Student: What surface of the target, a glutamine amidotransferase domain-containing protein, does this antibody Fv cover?

Tutor: A patch made mostly of loops, mixing charged and hydrophobic side chains. Every structure and binding outcome here is computed, not measured.

Student: Here are the sequences, each chain numbered sequentially.

Target: MKIVVVNNYKEPRQIDRAAQNIERCTGQSIEKIDFNEPELHTRVTESEPDLVILTGSSALLSKPRTWERFQPEMDLVRKAKFPVLGICYGHQIIGSAFNAPMRDLGQMLRGYEKVSVIKKHPLFDGLPSDLVVAESHRQELTKVPDGFQLLAQSTTSKVEAMVHWSKPIYGVQFHPERSNEDHPHGRMILQNLLKQI

Starting design: VH: EVQLVESGGGLVQPGGSLKLSCAASGFTLDDTLLHWVRQASGKGLEWVGRIINLGGKAATAYAASMRGRLTISRDDSKNTAFLQMNSLKSDDTAMYYCVIDRSKDGMQWGQGTLVTVSS VL: DIVMTQSPLSLSVTPGEPASISCRSSQSLVRRNLPTNLEWYLQKPGQSPQPLIYLVSRRASGVPDRFSGSGSGTDFTLKIIRVEAEDAGTYYCMQERDMLATFGQGTRLEIK

In silico complex, binder last:
Amino acid sequence: MKIVVVNNYKEPRQIDRAAQNIERCTGQSIEKIDFNEPELHTRVTESEPDLVILTGSSALLSKPRTWERFQPEMDLVRKAKFPVLGICYGHQIIGSAFNAPMRDLGQMLRGYEKVSVIKKHPLFDGLPSDLVVAESHRQELTKVPDGFQLLAQSTTSKVEAMVHWSKPIYGVQFHPERSNEDHPHGRMILQNLLKQI
Amino acid sequence: EVQLVESGGGLVQPGGSLKLSCAASGFTLDDTLLHWVRQASGKGLEWVGRIINLGGKAATAYAASMRGRLTISRDDSKNTAFLQMNSLKSDDTAMYYCVIDRSKDGMQWGQGTLVTVSS
Amino acid sequence: DIVMTQSPLSLSVTPGEPASISCRSSQSLVRRNLPTNLEWYLQKPGQSPQPLIYLVSRRASGVPDRFSGSGSGTDFTLKIIRVEAEDAGTYYCMQERDMLATFGQGTRLEIK
């Protein structure tokens, strides 16, 4: 299986950690491509990916200049002929590509938090209805984007997991790749996604 | 708690019109795919149409047999969907359900509202 | 519209015996890299339909494990290992490919 990771982080150590976490949780090697790669859509498509993962970022997508800089990645999502998973910031990129409104929480939400599954989906096979997953975000979508179905929510964030009705485009606000032995649900979600693809 | 309540059914003469309502609580209806489904007495379930947000607008689709007579709409300020039925015929007599695809257990159905078109 | 065809349309079963209901679609319900939106419902007289199976094979909450669903492509099956009196009613398959839904004609299950 060929996984392409579109990197949205600025700092090299964040990039490396995200890649390592994804490889550990999926058991797959990955190819990294930066979000600002010239002709991003063409570059990603040429890799013939089975899955494209959009990483998190410390960037704030609600800011106008940031919004403009990430338009090629939003366009990649709109045109994708391959499965896509957006993690945290990447989830927000997907939301923005399909016109979901966003808000700034005013502070960072960080920790292993409860997320409730509200619609059963193969992503949650073998998992309880209440998940415990890593959160690390300051912004969130306030409703599902056009053409998406809501899969999970929390007391703090309405849109924790979503999938497009007709395209294999998934978004999660939490960080499934940051699972550990005490909090395995994120890893299980990633493994379940790979089985569906 | 997620709830769907249909209303607006009743007795109507052939050729008449009726507007059914589906009031939602416990969730935001404009985030949800909502179907209308009907069932005549002693008959099977028949999909009528659906409404969902696409491209920032409500997008509707209808069963081929229903096109031109029915209009599905939504009022987001009231969290309520509607089924407008025109030129009613006796074979439109049925229980009408609103159904959402937002349940841990598949689709969630309302209790239904009965429409009777007297011959 | 995708046409869903159920077989048989009526079934009479002795308590404790198995039952099997077939549902065939006029087009494949398989979508590349997406789950198959095929569901089964039970409707008892005077009631709304109640969910049994979603996504071909997943049991809804509270549904006994004697119910199982299977199938792929155009052919789907609901099985009841050992029918009980409470299983009487009309069974419907339903597909929701591409946000458009259609139902089978129904299968009436009677208990002898």

True or false: heavy Leu54Phe, in CDR-H2, would cost the binder some predicted binding.

Tutor: False; predicted binding is retained. Leucine grazes target Asp146 and Gly147, while phenylalanine rests against them. Heavy Asp30 gains a salt bridge to target Lys158, but backbone hydrogen bonds to target Asp146 and Ile118 disappear, as does heavy Asp101's packing against target Trp165. These changes may cancel, and the starting design remains the running best.

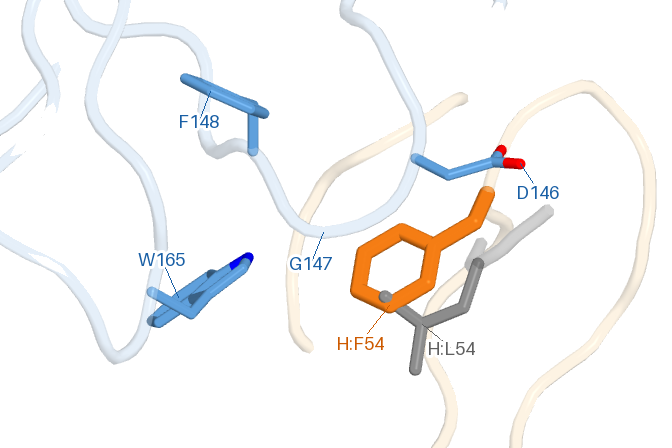
Heavy Leu54Phe near target Asp146 and Gly147, with the old side chain gray, the new one orange and target residues blue. Dashes in these pictures mark polar contacts in a single prediction; the text follows the consensus of the predictions, so the two can differ.

Student: What is the net effect of heavy Ser103Arg, in CDR-H3?

Tutor: Essentially none is predicted, so serine stays. It only brushes target Ile118, Lys119 and Lys120, and arginine likewise skims Ile118 and Lys119. This side chain seems to contribute little.

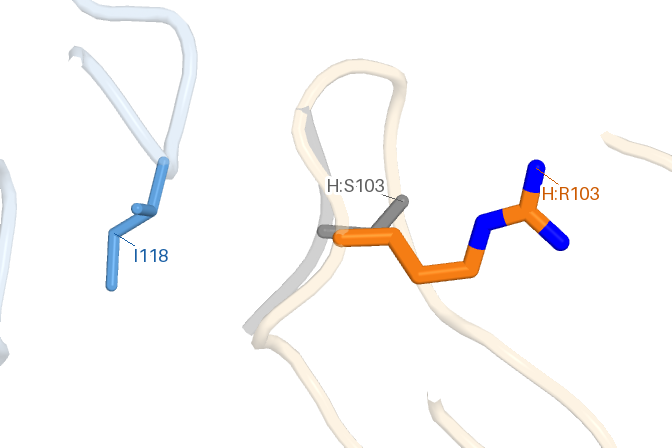
Heavy Ser103Arg beside target Ile118.

Student: Is binding better after light Pro35Val, in CDR-L1, or not?

Tutor: Not. It's predicted to be far worse. Proline nestles against target His121, Pro122 and Gln196, whereas valine leaves no reliable model of the complex. Both are nonpolar, so the ring's shape or its restraint on the loop may be what matters.

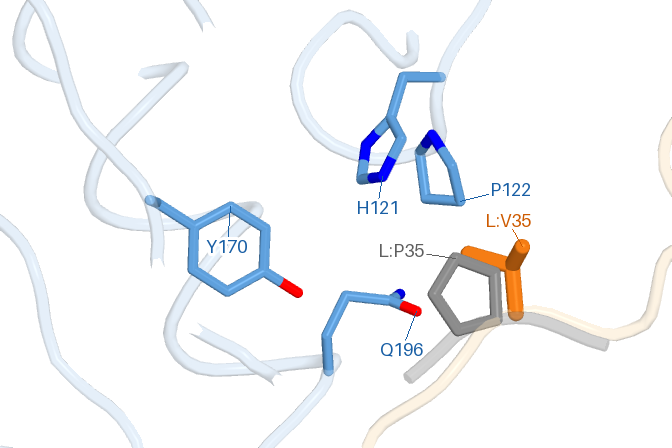
Light Pro35Val with target His121, Pro122, Tyr170 and Gln196.

Student: True or false: light Pro35Ser would weaken modelled binding.

Tutor: True, and severely. Proline's contacts again give way to an uncertain placement. A small polar residue fails like a branched nonpolar one, which points to the ring itself.

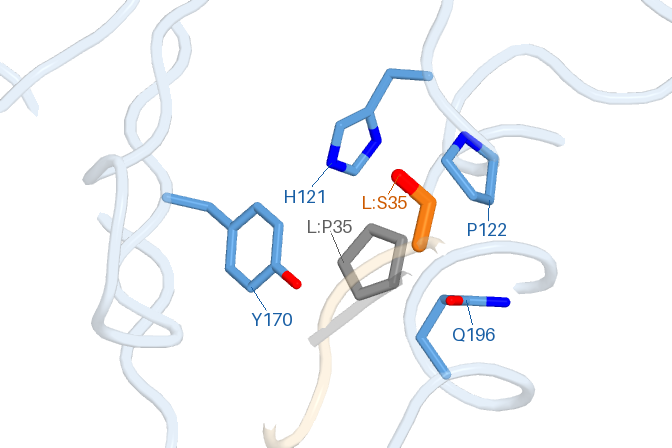
Light Pro35Ser with target His121, Pro122, Tyr170 and Gln196.

Student: What is the net effect of heavy Ser103Pro?

Tutor: A large predicted loss, with no dependable binding arrangement. Serine's faint contacts hardly explain that, and arginine is tolerated, so I suspect the backbone. Proline restricts its angles and removes its amide hydrogen, right beside heavy Lys104's backbone hydrogen bond to target Ile118.

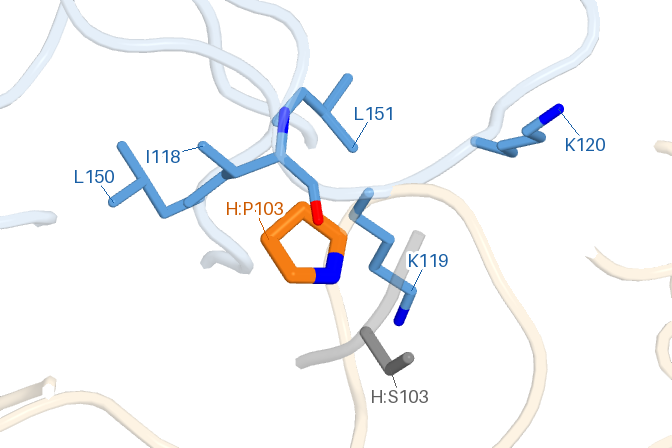
Heavy Ser103Pro overlaid on the earlier pose, near target Ile118, Lys119 and Lys120.

Student: Is binding better after heavy Ile52Leu, in CDR-H2?

Tutor: Not better; it's predicted to be about unchanged. Isoleucine lies against target Trp165, while leucine only just reaches it. A snug fit here appears dispensable, though the running best keeps isoleucine.

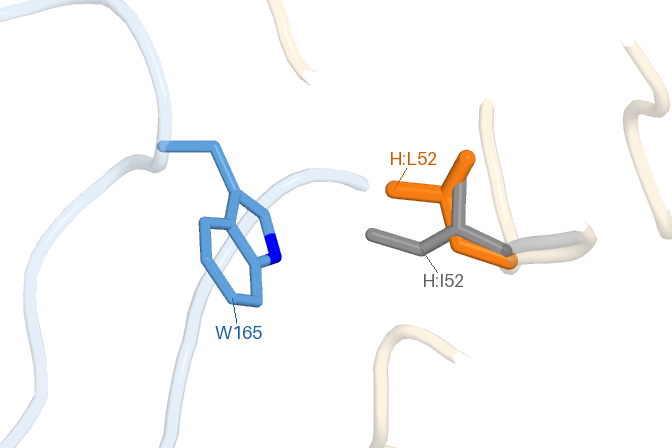
Heavy Ile52Leu beside target Trp165.

Student: True or false: heavy Lys104Phe, in CDR-H3, would cost predicted binding.

Tutor: True, a great deal. Lysine leans on target Ile118, and their backbones share a hydrogen bond. With phenylalanine, the binder cannot be placed with confidence. A rigid ring may not fit where a flexible chain does, or the lost charge may matter.

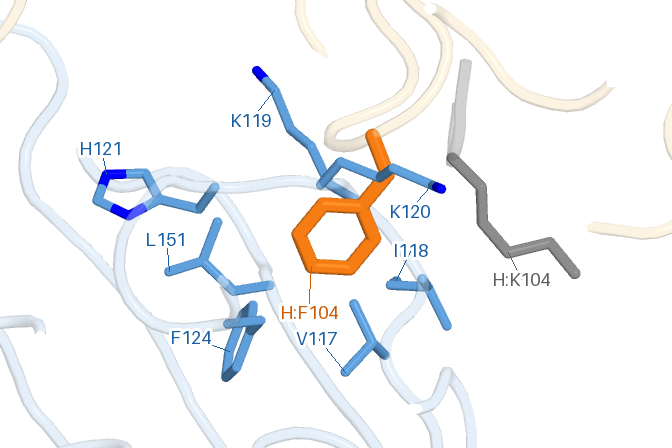
Heavy Lys104Phe overlaid on the earlier pose, near target Val117, Ile118 and Lys119.

Student: What is the net effect of heavy Leu54His?

Tutor: No real change is predicted, so leucine stays. Histidine sits more closely against target Asp146 and Gly147, but the same hydrogen bonds and Trp165 contact vanish as with phenylalanine. Either ring seems to trade contacts without profit.

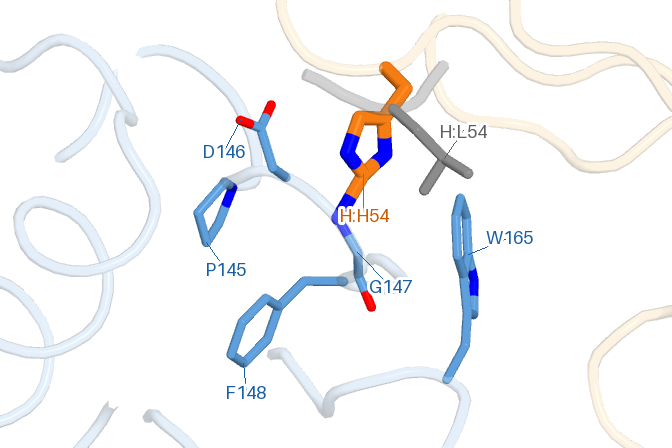
Heavy Leu54His near target Asp146 and Gly147, with the old binder overlaid on the new pose.

Student: Is binding better after heavy Asp101Leu, in CDR-H3?

Tutor: No, it's computed to be much worse. Aspartate forms a salt bridge with target Lys119 and contacts target Trp165; leucine yields no trustworthy complex. It might suit the tryptophan, but it probably leaves the lysine's charge without a partner.

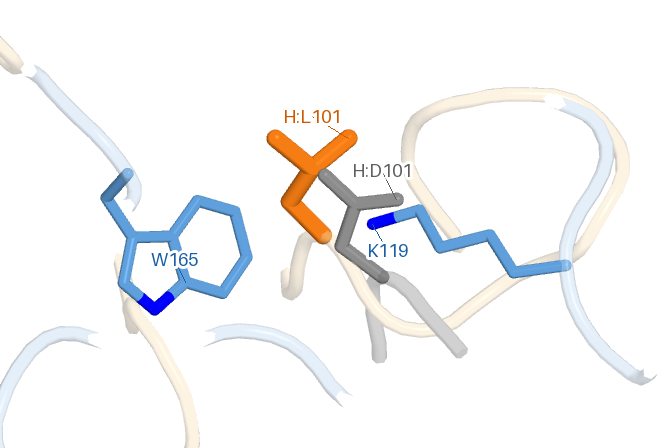
Heavy Asp101Leu with target Lys119 and Trp165.

Student: True or false: light Tyr54Ile, in the framework, would cost predicted binding.

Tutor: False; it gains predicted binding and becomes the running best. Both residues press against target Lys120, so the difference shows elsewhere. Heavy Asp101 leaves target Trp165, packs against target Lys119 and adds a salt bridge to Lys120. Heavy Ser103 takes over the backbone hydrogen bond to target Ile118, which heavy Lys104 stops contacting. Perhaps the smaller side chain lets CDR-H3 settle better around the target's lysines.

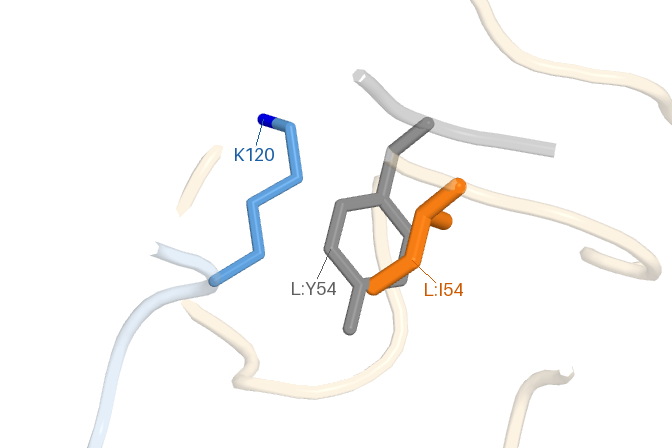
Light Tyr54Ile beside target Lys120.

Student: What is the net effect of adding light Pro35Asp to that running best?

Tutor: A large predicted loss. Proline here contacts target His121 and Pro122, and aspartate gives no convincing pose. Charge could be unwelcome, but losing the ring would explain valine, serine and aspartate alike.

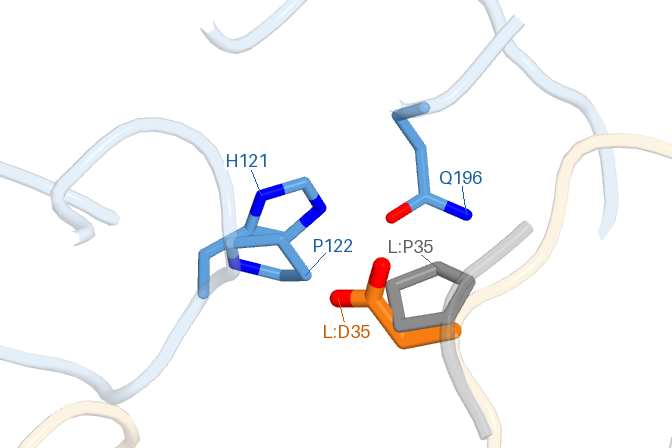
Light Pro35Asp overlaid on the earlier pose, with target His121, Pro122 and Gln196.

Student: Is binding better after light Leu34Ala, in CDR-L1?

Tutor: No, the prediction is far worse. Leucine covers target Ser166, Lys167 and Pro168 and makes a backbone hydrogen bond to target Gln196, which alanine merely brushes. Light Arg31, Asn33 and Pro35 also lose contact with target Trp165, Pro83 and His121, respectively. Leucine's bulk probably anchors the whole loop.

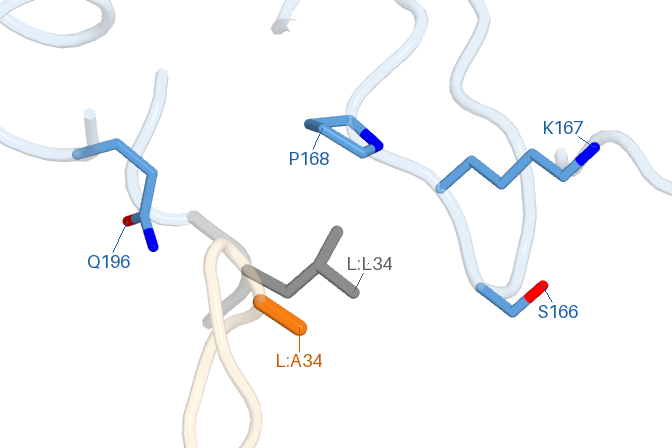
Light Leu34Ala with target Ser166, Lys167, Pro168 and Gln196.

Student: True or false: heavy Arg102Phe, in CDR-H3, would cost predicted binding.

Tutor: False; it's predicted to hold about level, so arginine stays. Either side chain rests on target Ile118, suggesting that charge is optional. New packing against target Pro128, Gln149 and Leu150 may offset what heavy Leu33 loses at target Trp165 and light Leu55 loses at target Lys120.

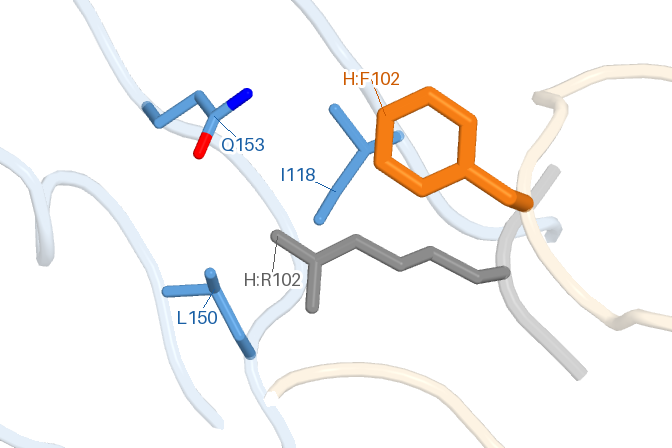
Heavy Arg102Phe with target Ile118, Leu150 and Gln153.

Student: What is the net effect of light Asn33Tyr, in CDR-L1?

Tutor: A predicted gain, making this the running best. Asparagine contacts target Pro83 and Pro168; tyrosine keeps both and reaches target Ile197. An aromatic ring suits these nonpolar residues, apparently outweighing light Arg31's lost hydrogen bond to the backbone of target Trp165.

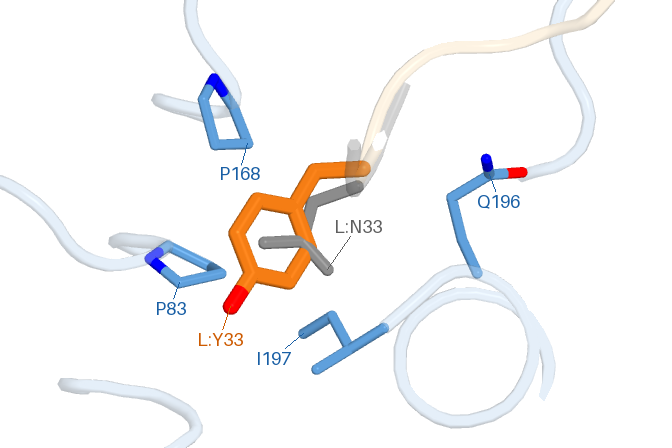
Light Asn33Tyr with target Pro83, Pro168, Gln196 and Ile197.

Student: Which design is best overall?

Tutor: The one carrying light Tyr54Ile and light Asn33Tyr. It has a confidently modelled interface and is predicted to bind far better than the start.

Final design: VH: EVQLVESGGGLVQPGGSLKLSCAASGFTLDDTLLHWVRQASGKGLEWVGRIINLGGKAATAYAASMRGRLTISRDDSKNTAFLQMNSLKSDDTAMYYCVIDRSKDGMQWGQGTLVTVSS VL: DIVMTQSPLSLSVTPGEPASISCRSSQSLVRRYLPTNLEWYLQKPGQSPQPLIILVSRRASGVPDRFSGSGSGTDFTLKIIRVEAEDAGTYYCMQERDMLATFGQGTRLEIK

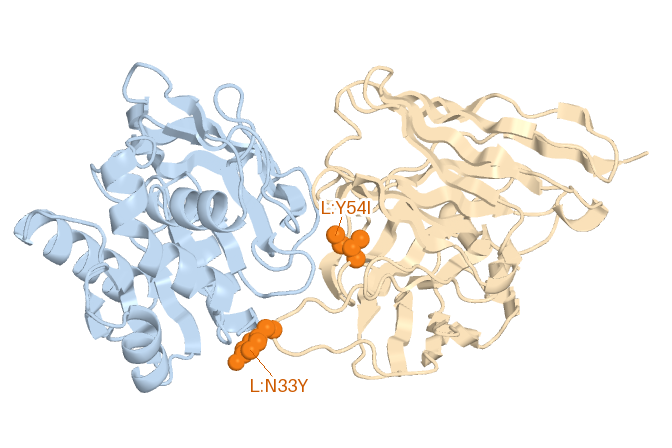
The final complex, target pale blue and binder pale orange, with the substituted side chains as orange spheres.

Student: So what does this target want from a binder?

Tutor: The predictions favor a nonpolar grip from CDR-L1: an aromatic ring at light 33 against target Pro83, Pro168 and Ile197, leucine at light 34, and proline at light 35 against target His121 and Pro122.

They also favor acidic partners for the target's lysines. Heavy Asp101 pairs with Lys119 and Lys120, and light Glu39 and Glu96 join it at Lys120 in the final model. Beside that lysine, isoleucine at light 54 does better than tyrosine. CDR-H3 appears to need a backbone able to hydrogen-bond with target Ile118.

Heavy 52, 54 and 102 tolerate the substitutions tried, without predicted benefit. The predictions argue against replacing light Pro35, trimming light Leu34, or placing leucine at heavy 101, proline at heavy 103 or phenylalanine at heavy 104.